Interviewer: The target is a MerR family transcriptional regulator from Phyllobacteriaceae.

Target sequence: MDADIARVTSGTPVRRTAPKQLSYIRIGELAREFDVTLRTLRFYEDKGLLRPKRKGLTRLYSEKDRERLRIILRGRKIGFPLRDMKQILDLYGSTTVSAPQVRTFLQKAKKQMDWLEQQHKEIEEAAKELSDMVRDLRNRLGHDKPAFARQVTASN

Starting minibinder: SEQEARDELFEMMAEHLRRTVRFLRFLLVPILRQSGFSGEESREFLEELREMGRQAMRPPRELFAN

Predicted starting complex, target first:
């Protein structure tokens, strides 16, 4: 008797603090909350990045869907590829992830880091080429006497 | 100066790599916790990610200094 009364009392206030409507929202409300277009949300659904619940023709987005959208937007901000984000989000949403699946995650992370390093190398090379062009322009104008003048003079 | 511009470029690239590692860690920690890996297993996976960040943020070769 007393245990049943205590269970009912302790369970009731906690379960009723969040109305169900706040747990699910429609596409327009989600778009406003995250400051994205409806087209963007449909695009993420088409790519399998968002999977809203369907009630007839209406898309319903849960707190889990909001969390997924937060992850998508953060990844996009740093240039993370959408294809890799889908694979990672599938792991993130799984109830059980095995050690081989974690190793697959780490392999994709390594690929992304390697790709970024290669992009950074290309930027560094472009910056060096620009610096060389500026230095060459200054030499043609005769305003700057670079260290190479000693080598050229010795050759002549 | 040209050296100051290069230093700033390297710092921007390093910050980009740090943000990427932070994002990957942000994803990995809940995956490990949710799936019930041991503390030792989790440490090993997280250390592998941390090492990727350390390697990626090493100073470039002296190629641009040479």

Designer: Every structure and binding outcome here comes from computation rather than measurement.

Interviewer: In the binder's first helix, His16 hydrogen-bonds to the target's His120 and Ile78 backbone. What does H16F do?

Designer: Predicted affinity decreases sharply, and no reliable binding pose emerges. Phenylalanine is probably a poor match for this partly polar site.

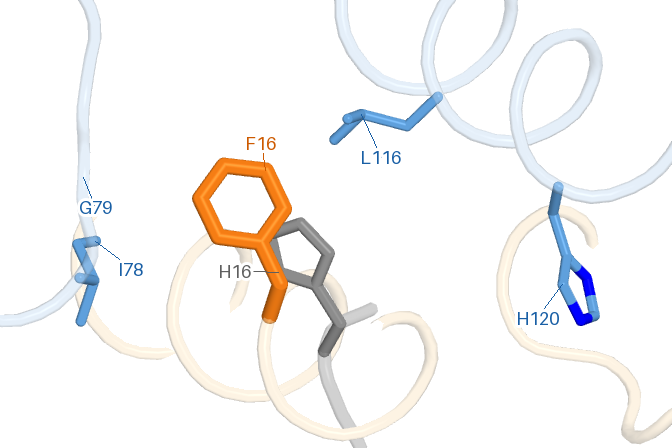
H16F beside target Ile78, Leu116 and His120, with the old side chain gray, the new one orange and target residues blue. In every panel, a dashed line is a polar contact in that particular model; the text counts only contacts that most of the models share.

Interviewer: Further along that helix, Leu32 rests against target Val102. What about L32F?

Designer: It is predicted to destabilize the complex greatly. The mutant cannot be placed with confidence; perhaps the rigid ring is too bulky here.

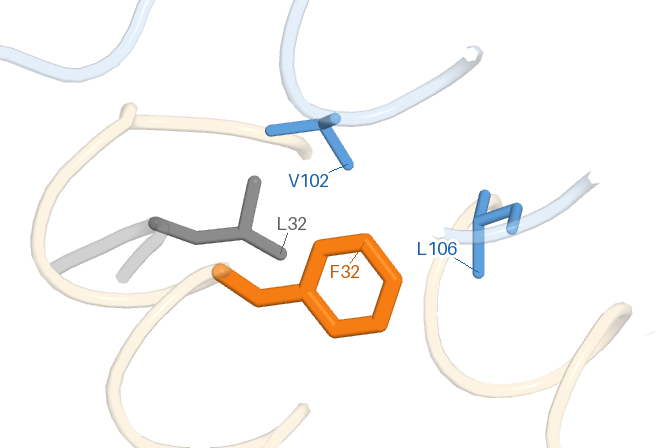
L32F with target Val102 and Leu106.

Interviewer: And H16R, replacing the histidine that bonds to target Ile78 and His120?

Designer: Predicted affinity decreases. Arginine lies against target Leu116 and makes neither hydrogen bond. Taken with H16F, this suggests that a compact, polar ring suits the site.

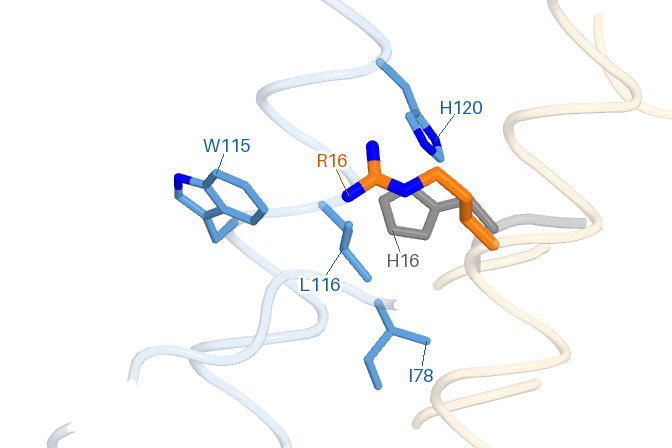
H16R with target Ile78, Leu116 and His120.

Interviewer: Gln34, late in the binder's first helix, grazes target Tyr92, Ser94 and Thr95. How does Q34H fare?

Designer: Predicted affinity is about the same, so the incumbent stays. Histidine settles against target Thr95, while binder His16 and Ser35 lose their hydrogen bonds to the target backbone. These changes may offset each other.

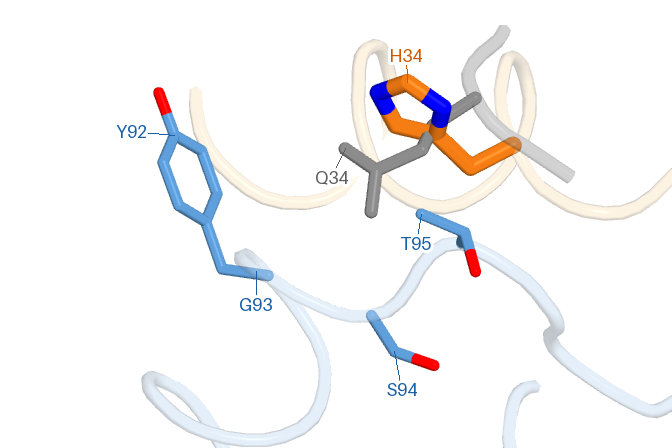
Q34H with target Tyr92, Ser94 and Thr95.

Interviewer: In the binder's second helix, Glu48 leans on target Leu106. What happens with E48I?

Designer: There is a large decrease in predicted affinity. Isoleucine still meets Leu106, but binder Thr20, Leu27 and Pro30 lose contacts while others form, including a salt bridge from binder Arg6 to target Glu124. The binder may sit differently, though the contacts give no clear explanation.

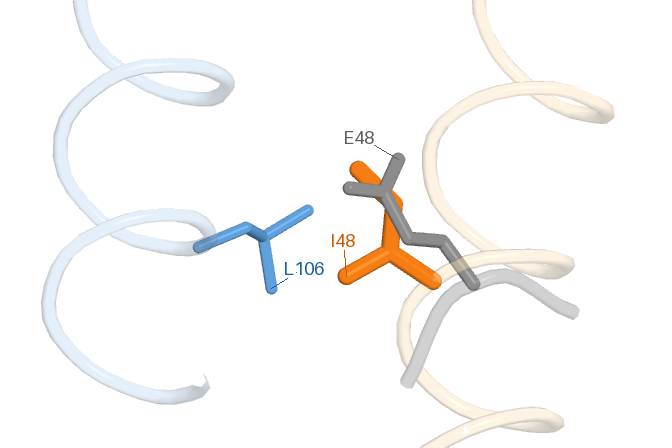
E48I with target Leu106.

Interviewer: Phe45, in the same helix, covers target Ala99, Val102 and Leu106. What does F45Q bring?

Designer: The substitution is predicted to destabilize the complex severely, leaving its arrangement uncertain. A polar amide is probably a poor cover for that hydrophobic patch.

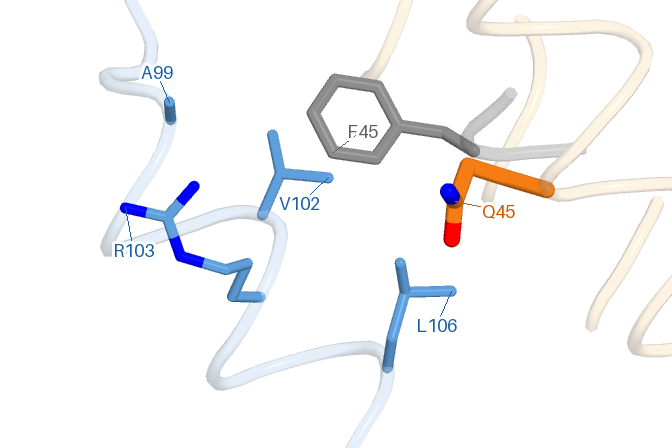
F45Q with target Ala99, Val102 and Leu106.

Interviewer: The binder's loop residue Phe37 touches target Val97, Ser98, Ala99 and Val102. What about F37Y?

Designer: Predicted affinity decreases. Tyrosine keeps only Ala99 and Val102, and binder Ile31, Phe45 and Glu48 also lose contacts. Accommodating the added hydroxyl may displace the ring and its neighbours.

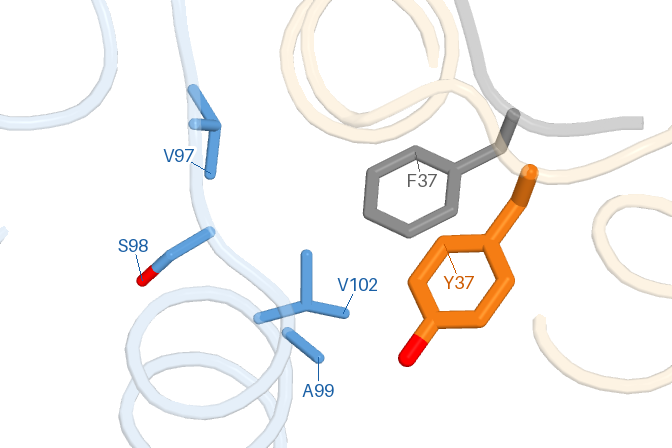
F37Y with target Val97, Ser98, Ala99 and Val102.

Interviewer: Arg19, midway along the binder's first helix, only brushes target Ile78. How does R19P compare?

Designer: It is predicted to destabilize the complex. Proline just reaches target Arg74, while binder His16 loses its bond to target Ile78, and binder Met13 and Thr20 lose some packing. Lacking a backbone amide hydrogen, proline probably distorts the helix that carries them.

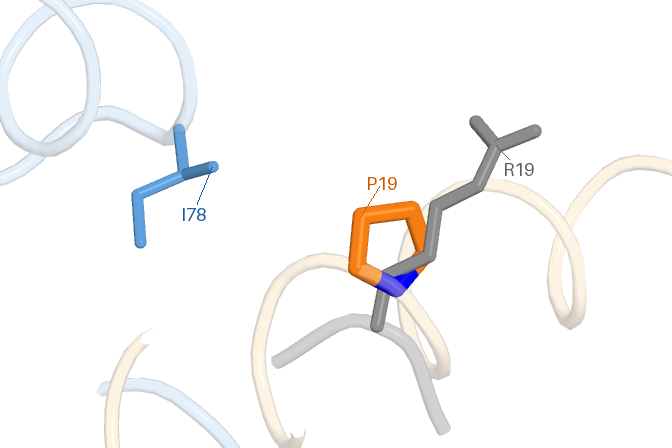
R19P with target Ile78.

Interviewer: Leu28, in that same helix, sits against target Phe105. What follows from L28M?

Designer: Predicted affinity decreases steeply. Methionine keeps Phe105 and adds target Val102 and Leu106, while binder Ala56 leaves target Glu117. That hardly accounts for the drop, but leucine's branched shape may fit better than a longer chain.

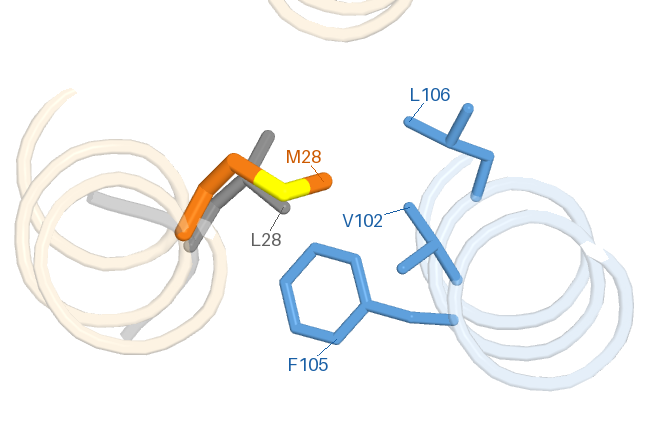
L28M with target Val102, Phe105 and Leu106.

Interviewer: What if F45M replaces the ring lying over target Ala99, Val102 and Leu106?

Designer: Strong destabilization is predicted, with no dependable pose. Methionine is hydrophobic too, so the patch seems to need something more, perhaps phenylalanine's broad, flat face.

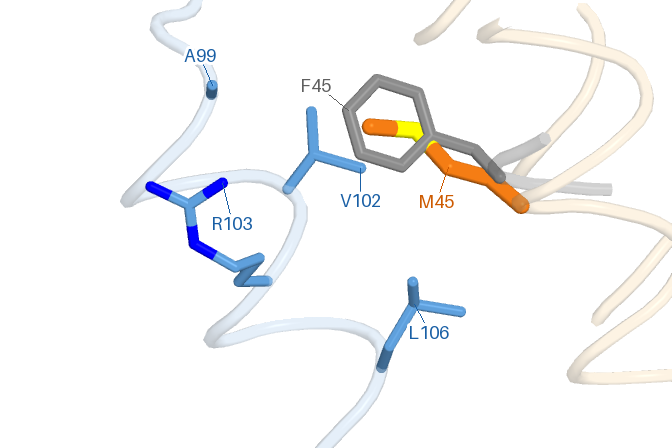
F45M with target Ala99, Val102 and Leu106.

Interviewer: And Q34Y, where the glutamine skims target Tyr92, Ser94 and Thr95?

Designer: Predicted affinity hardly moves, and the incumbent is kept. Tyrosine only grazes Thr95, and binder Glu48 gains a salt bridge to target Arg103. With histidine also tolerated, this position looks peripheral.

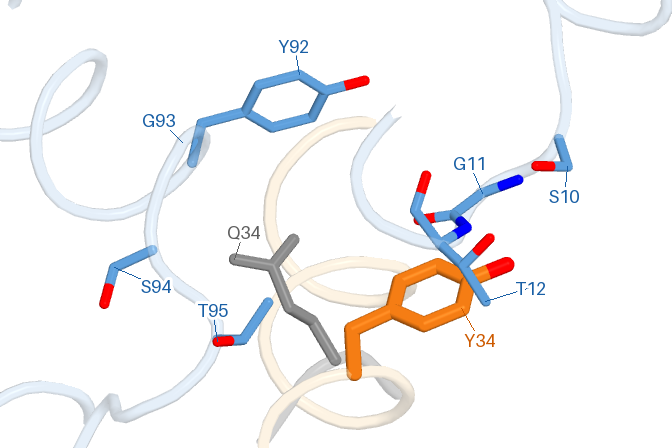
Q34Y with target Tyr92, Ser94 and Thr95.

Interviewer: Next door, binder Ser35 nestles against target Val97 and hydrogen-bonds to its backbone. What does S35R do?

Designer: Predicted affinity decreases greatly, and the binder's placement becomes unclear. Serine probably allows a close approach to this target loop that the much longer arginine obstructs.

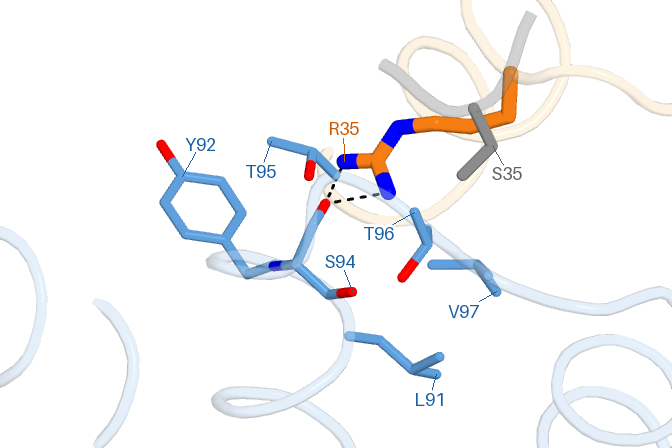
S35R with target Tyr92, Thr95, Thr96 and Val97.

Interviewer: How about F45L, at the binder's contact with target Ala99, Val102 and Leu106?

Designer: This mutant is predicted to destabilize the complex heavily and yields no trustworthy pose. Leucine suits helices and is nonpolar, but apparently cannot reproduce the ring's coverage.

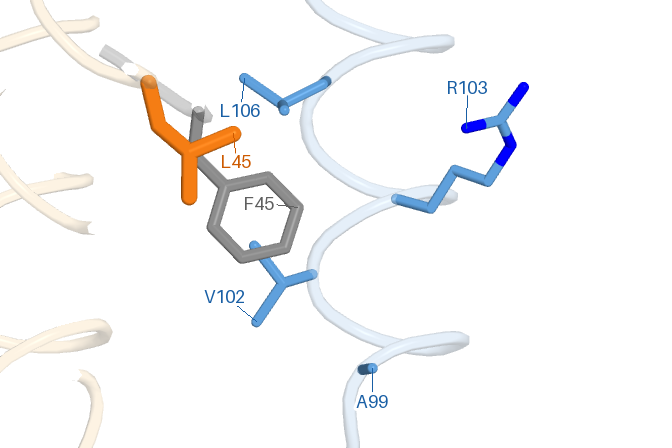
F45L with target Ala99, Val102 and Leu106.

Interviewer: Near the binder's amino terminus, Glu2 hydrogen-bonds to target Ser131 and forms a salt bridge with target Arg135. What comes of E2L?

Designer: Predicted affinity is essentially unchanged, so Glu2 stays. Leucine lies against target Ser131 and Val134. That packing may compensate, or the polar bonds may be worth little, as is common where water competes for them.

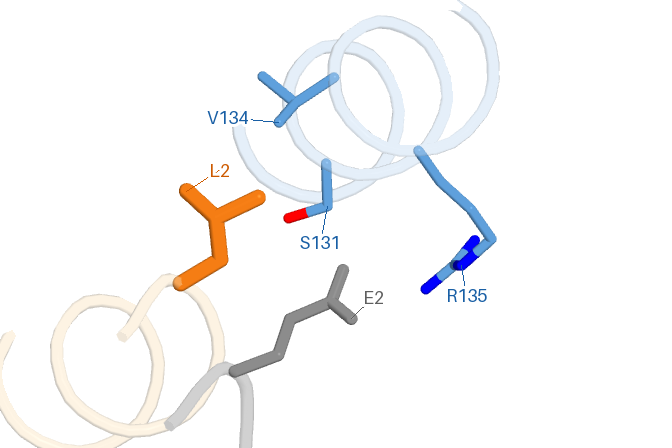
E2L with target Ser131, Val134 and Arg135.

Interviewer: Phe23, in the binder's first helix, sits among target Ile71, Arg74, Gly75, Ile78 and Phe80. What about F23W?

Designer: Predicted affinity increases, and this mutant becomes the incumbent. Tryptophan keeps those partners, reaches target Met85 and hydrogen-bonds to the backbone of target Ile71. Its larger ring probably fills the pocket better while supplying a donor that phenylalanine lacks. That appears to outweigh the contacts lost between binder Phe26 and target Arg74, and between binder Ala56 and target Glu117.

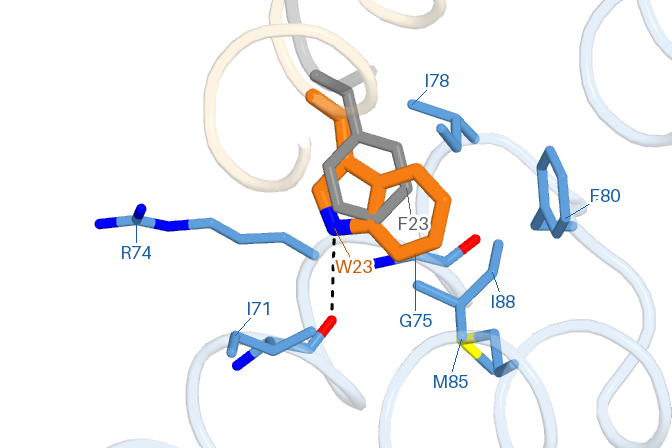
F23W with target Ile71, Arg74, Gly75, Ile78, Phe80 and Met85.

Interviewer: Beside the new tryptophan, binder Leu24 touches target Phe80, Phe105 and Ala109. What does adding L24F do?

Designer: It is predicted to stabilize the complex, so the incumbent now carries both substitutions. Phenylalanine retains those contacts and extends to target Lys108 and Gln112, while binder His16 picks up target Leu116. The ring likely complements the target's two phenylalanines and fills space that leucine leaves open.

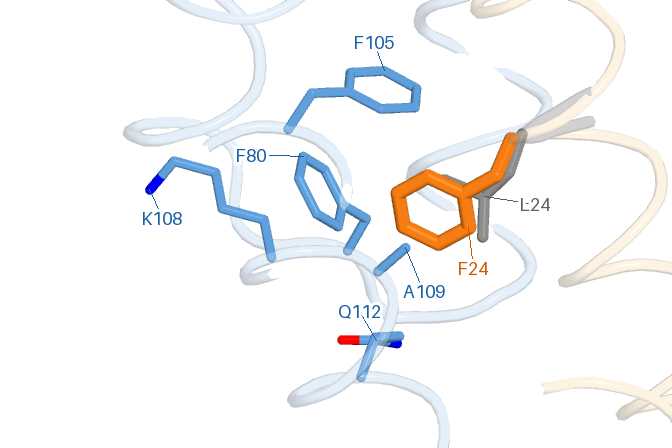
L24F with target Phe80, Phe105, Lys108, Ala109 and Gln112.

Interviewer: In this incumbent, Phe45 meets target Ala99, Val102, Arg103 and Leu106. How does F45R fare?

Designer: Predicted affinity decreases drastically, and no convincing complex emerges. Arginine would put a positive charge on a hydrophobic patch beside Arg103. It also removes the ring, the likely problem shared with glutamine, methionine and leucine.

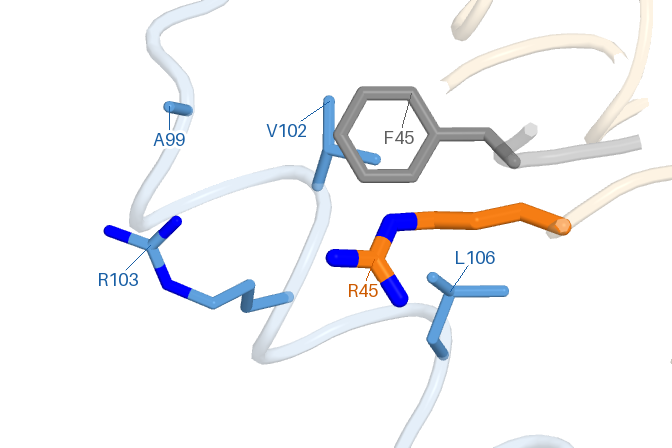
F45R with target Ala99, Val102, Arg103 and Leu106.

Interviewer: Gly53, in the binder's second helix, has no consistent contact with the target. And G53F?

Designer: Predicted affinity holds roughly level, and the incumbent stands. The ring only skims target Met113, which trades binder Thr20 for binder Met52, while binder Leu49 reaches target Leu106. The added bulk seems to lie mostly outside the interface.

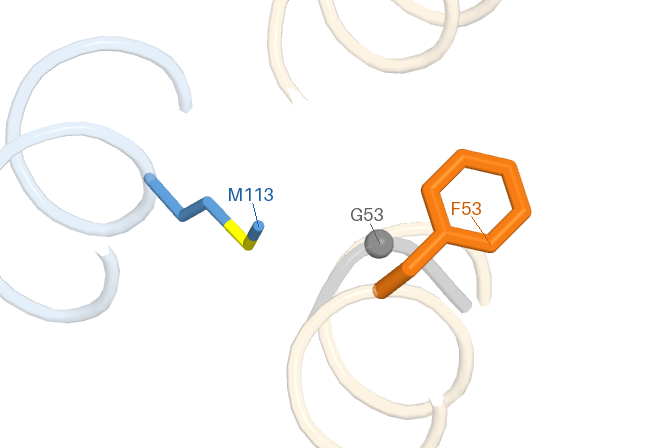
G53F with target Met113.

Interviewer: What does L28Y do, where the leucine meets target Phe105?

Designer: It is predicted to destabilize the complex markedly, and the pose is unresolved. As with methionine, the likely difficulty is shape, here with a bulky ring and a hydroxyl to accommodate.

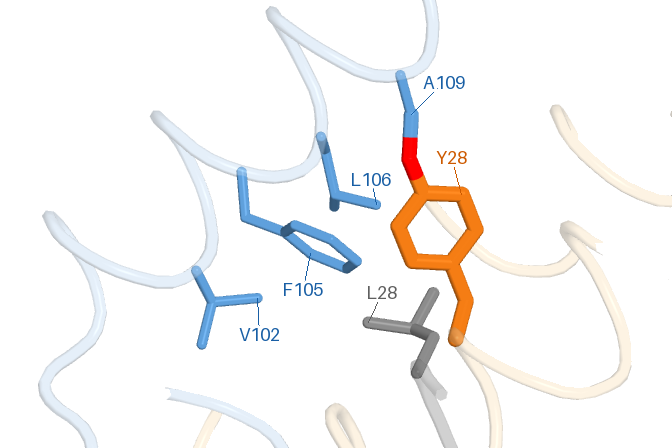
L28Y with target Val102, Phe105, Leu106 and Ala109.

Interviewer: Which design is best overall?

Designer: The one carrying F23W and L24F. Its predicted affinity is far above that of the start, and its interface is modelled with confidence.

Final sequence: SEQEARDELFEMMAEHLRRTVRWFRFLLVPILRQSGFSGEESREFLEELREMGRQAMRPPRELFAN

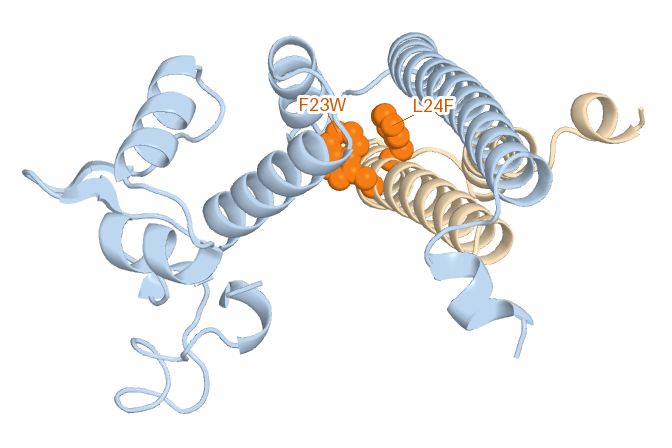
The whole final complex, with the target pale blue, the binder pale orange and the substituted Trp23 and Phe24 as orange spheres.

Interviewer: What does this target want from a binder?

Designer: The predictions favor large aromatic side chains at the centre of the binder's first helix. Trp23 fills the pocket around target Ile71, Phe80 and Met85 and bonds to its backbone, while Phe24 meets target Phe80 and Phe105.

Around that centre, they favor keeping particular shapes: binder Leu28 and Leu32 against target Phe105 and Val102, Phe37 by the target's Val97 loop, and Phe45 over target Ala99, Val102 and Leu106. Among the binder's polar residues, they prefer compact His16, small Ser35, and glutamate over isoleucine at position 48. Binder positions 2, 34 and 53 tolerate the substitutions tried without predicted gain.

The predictions argue against proline within the first helix, longer or bulkier side chains at binder positions 16, 28, 32, 35 and 37, and removing the ring at 45, even for another hydrophobic residue.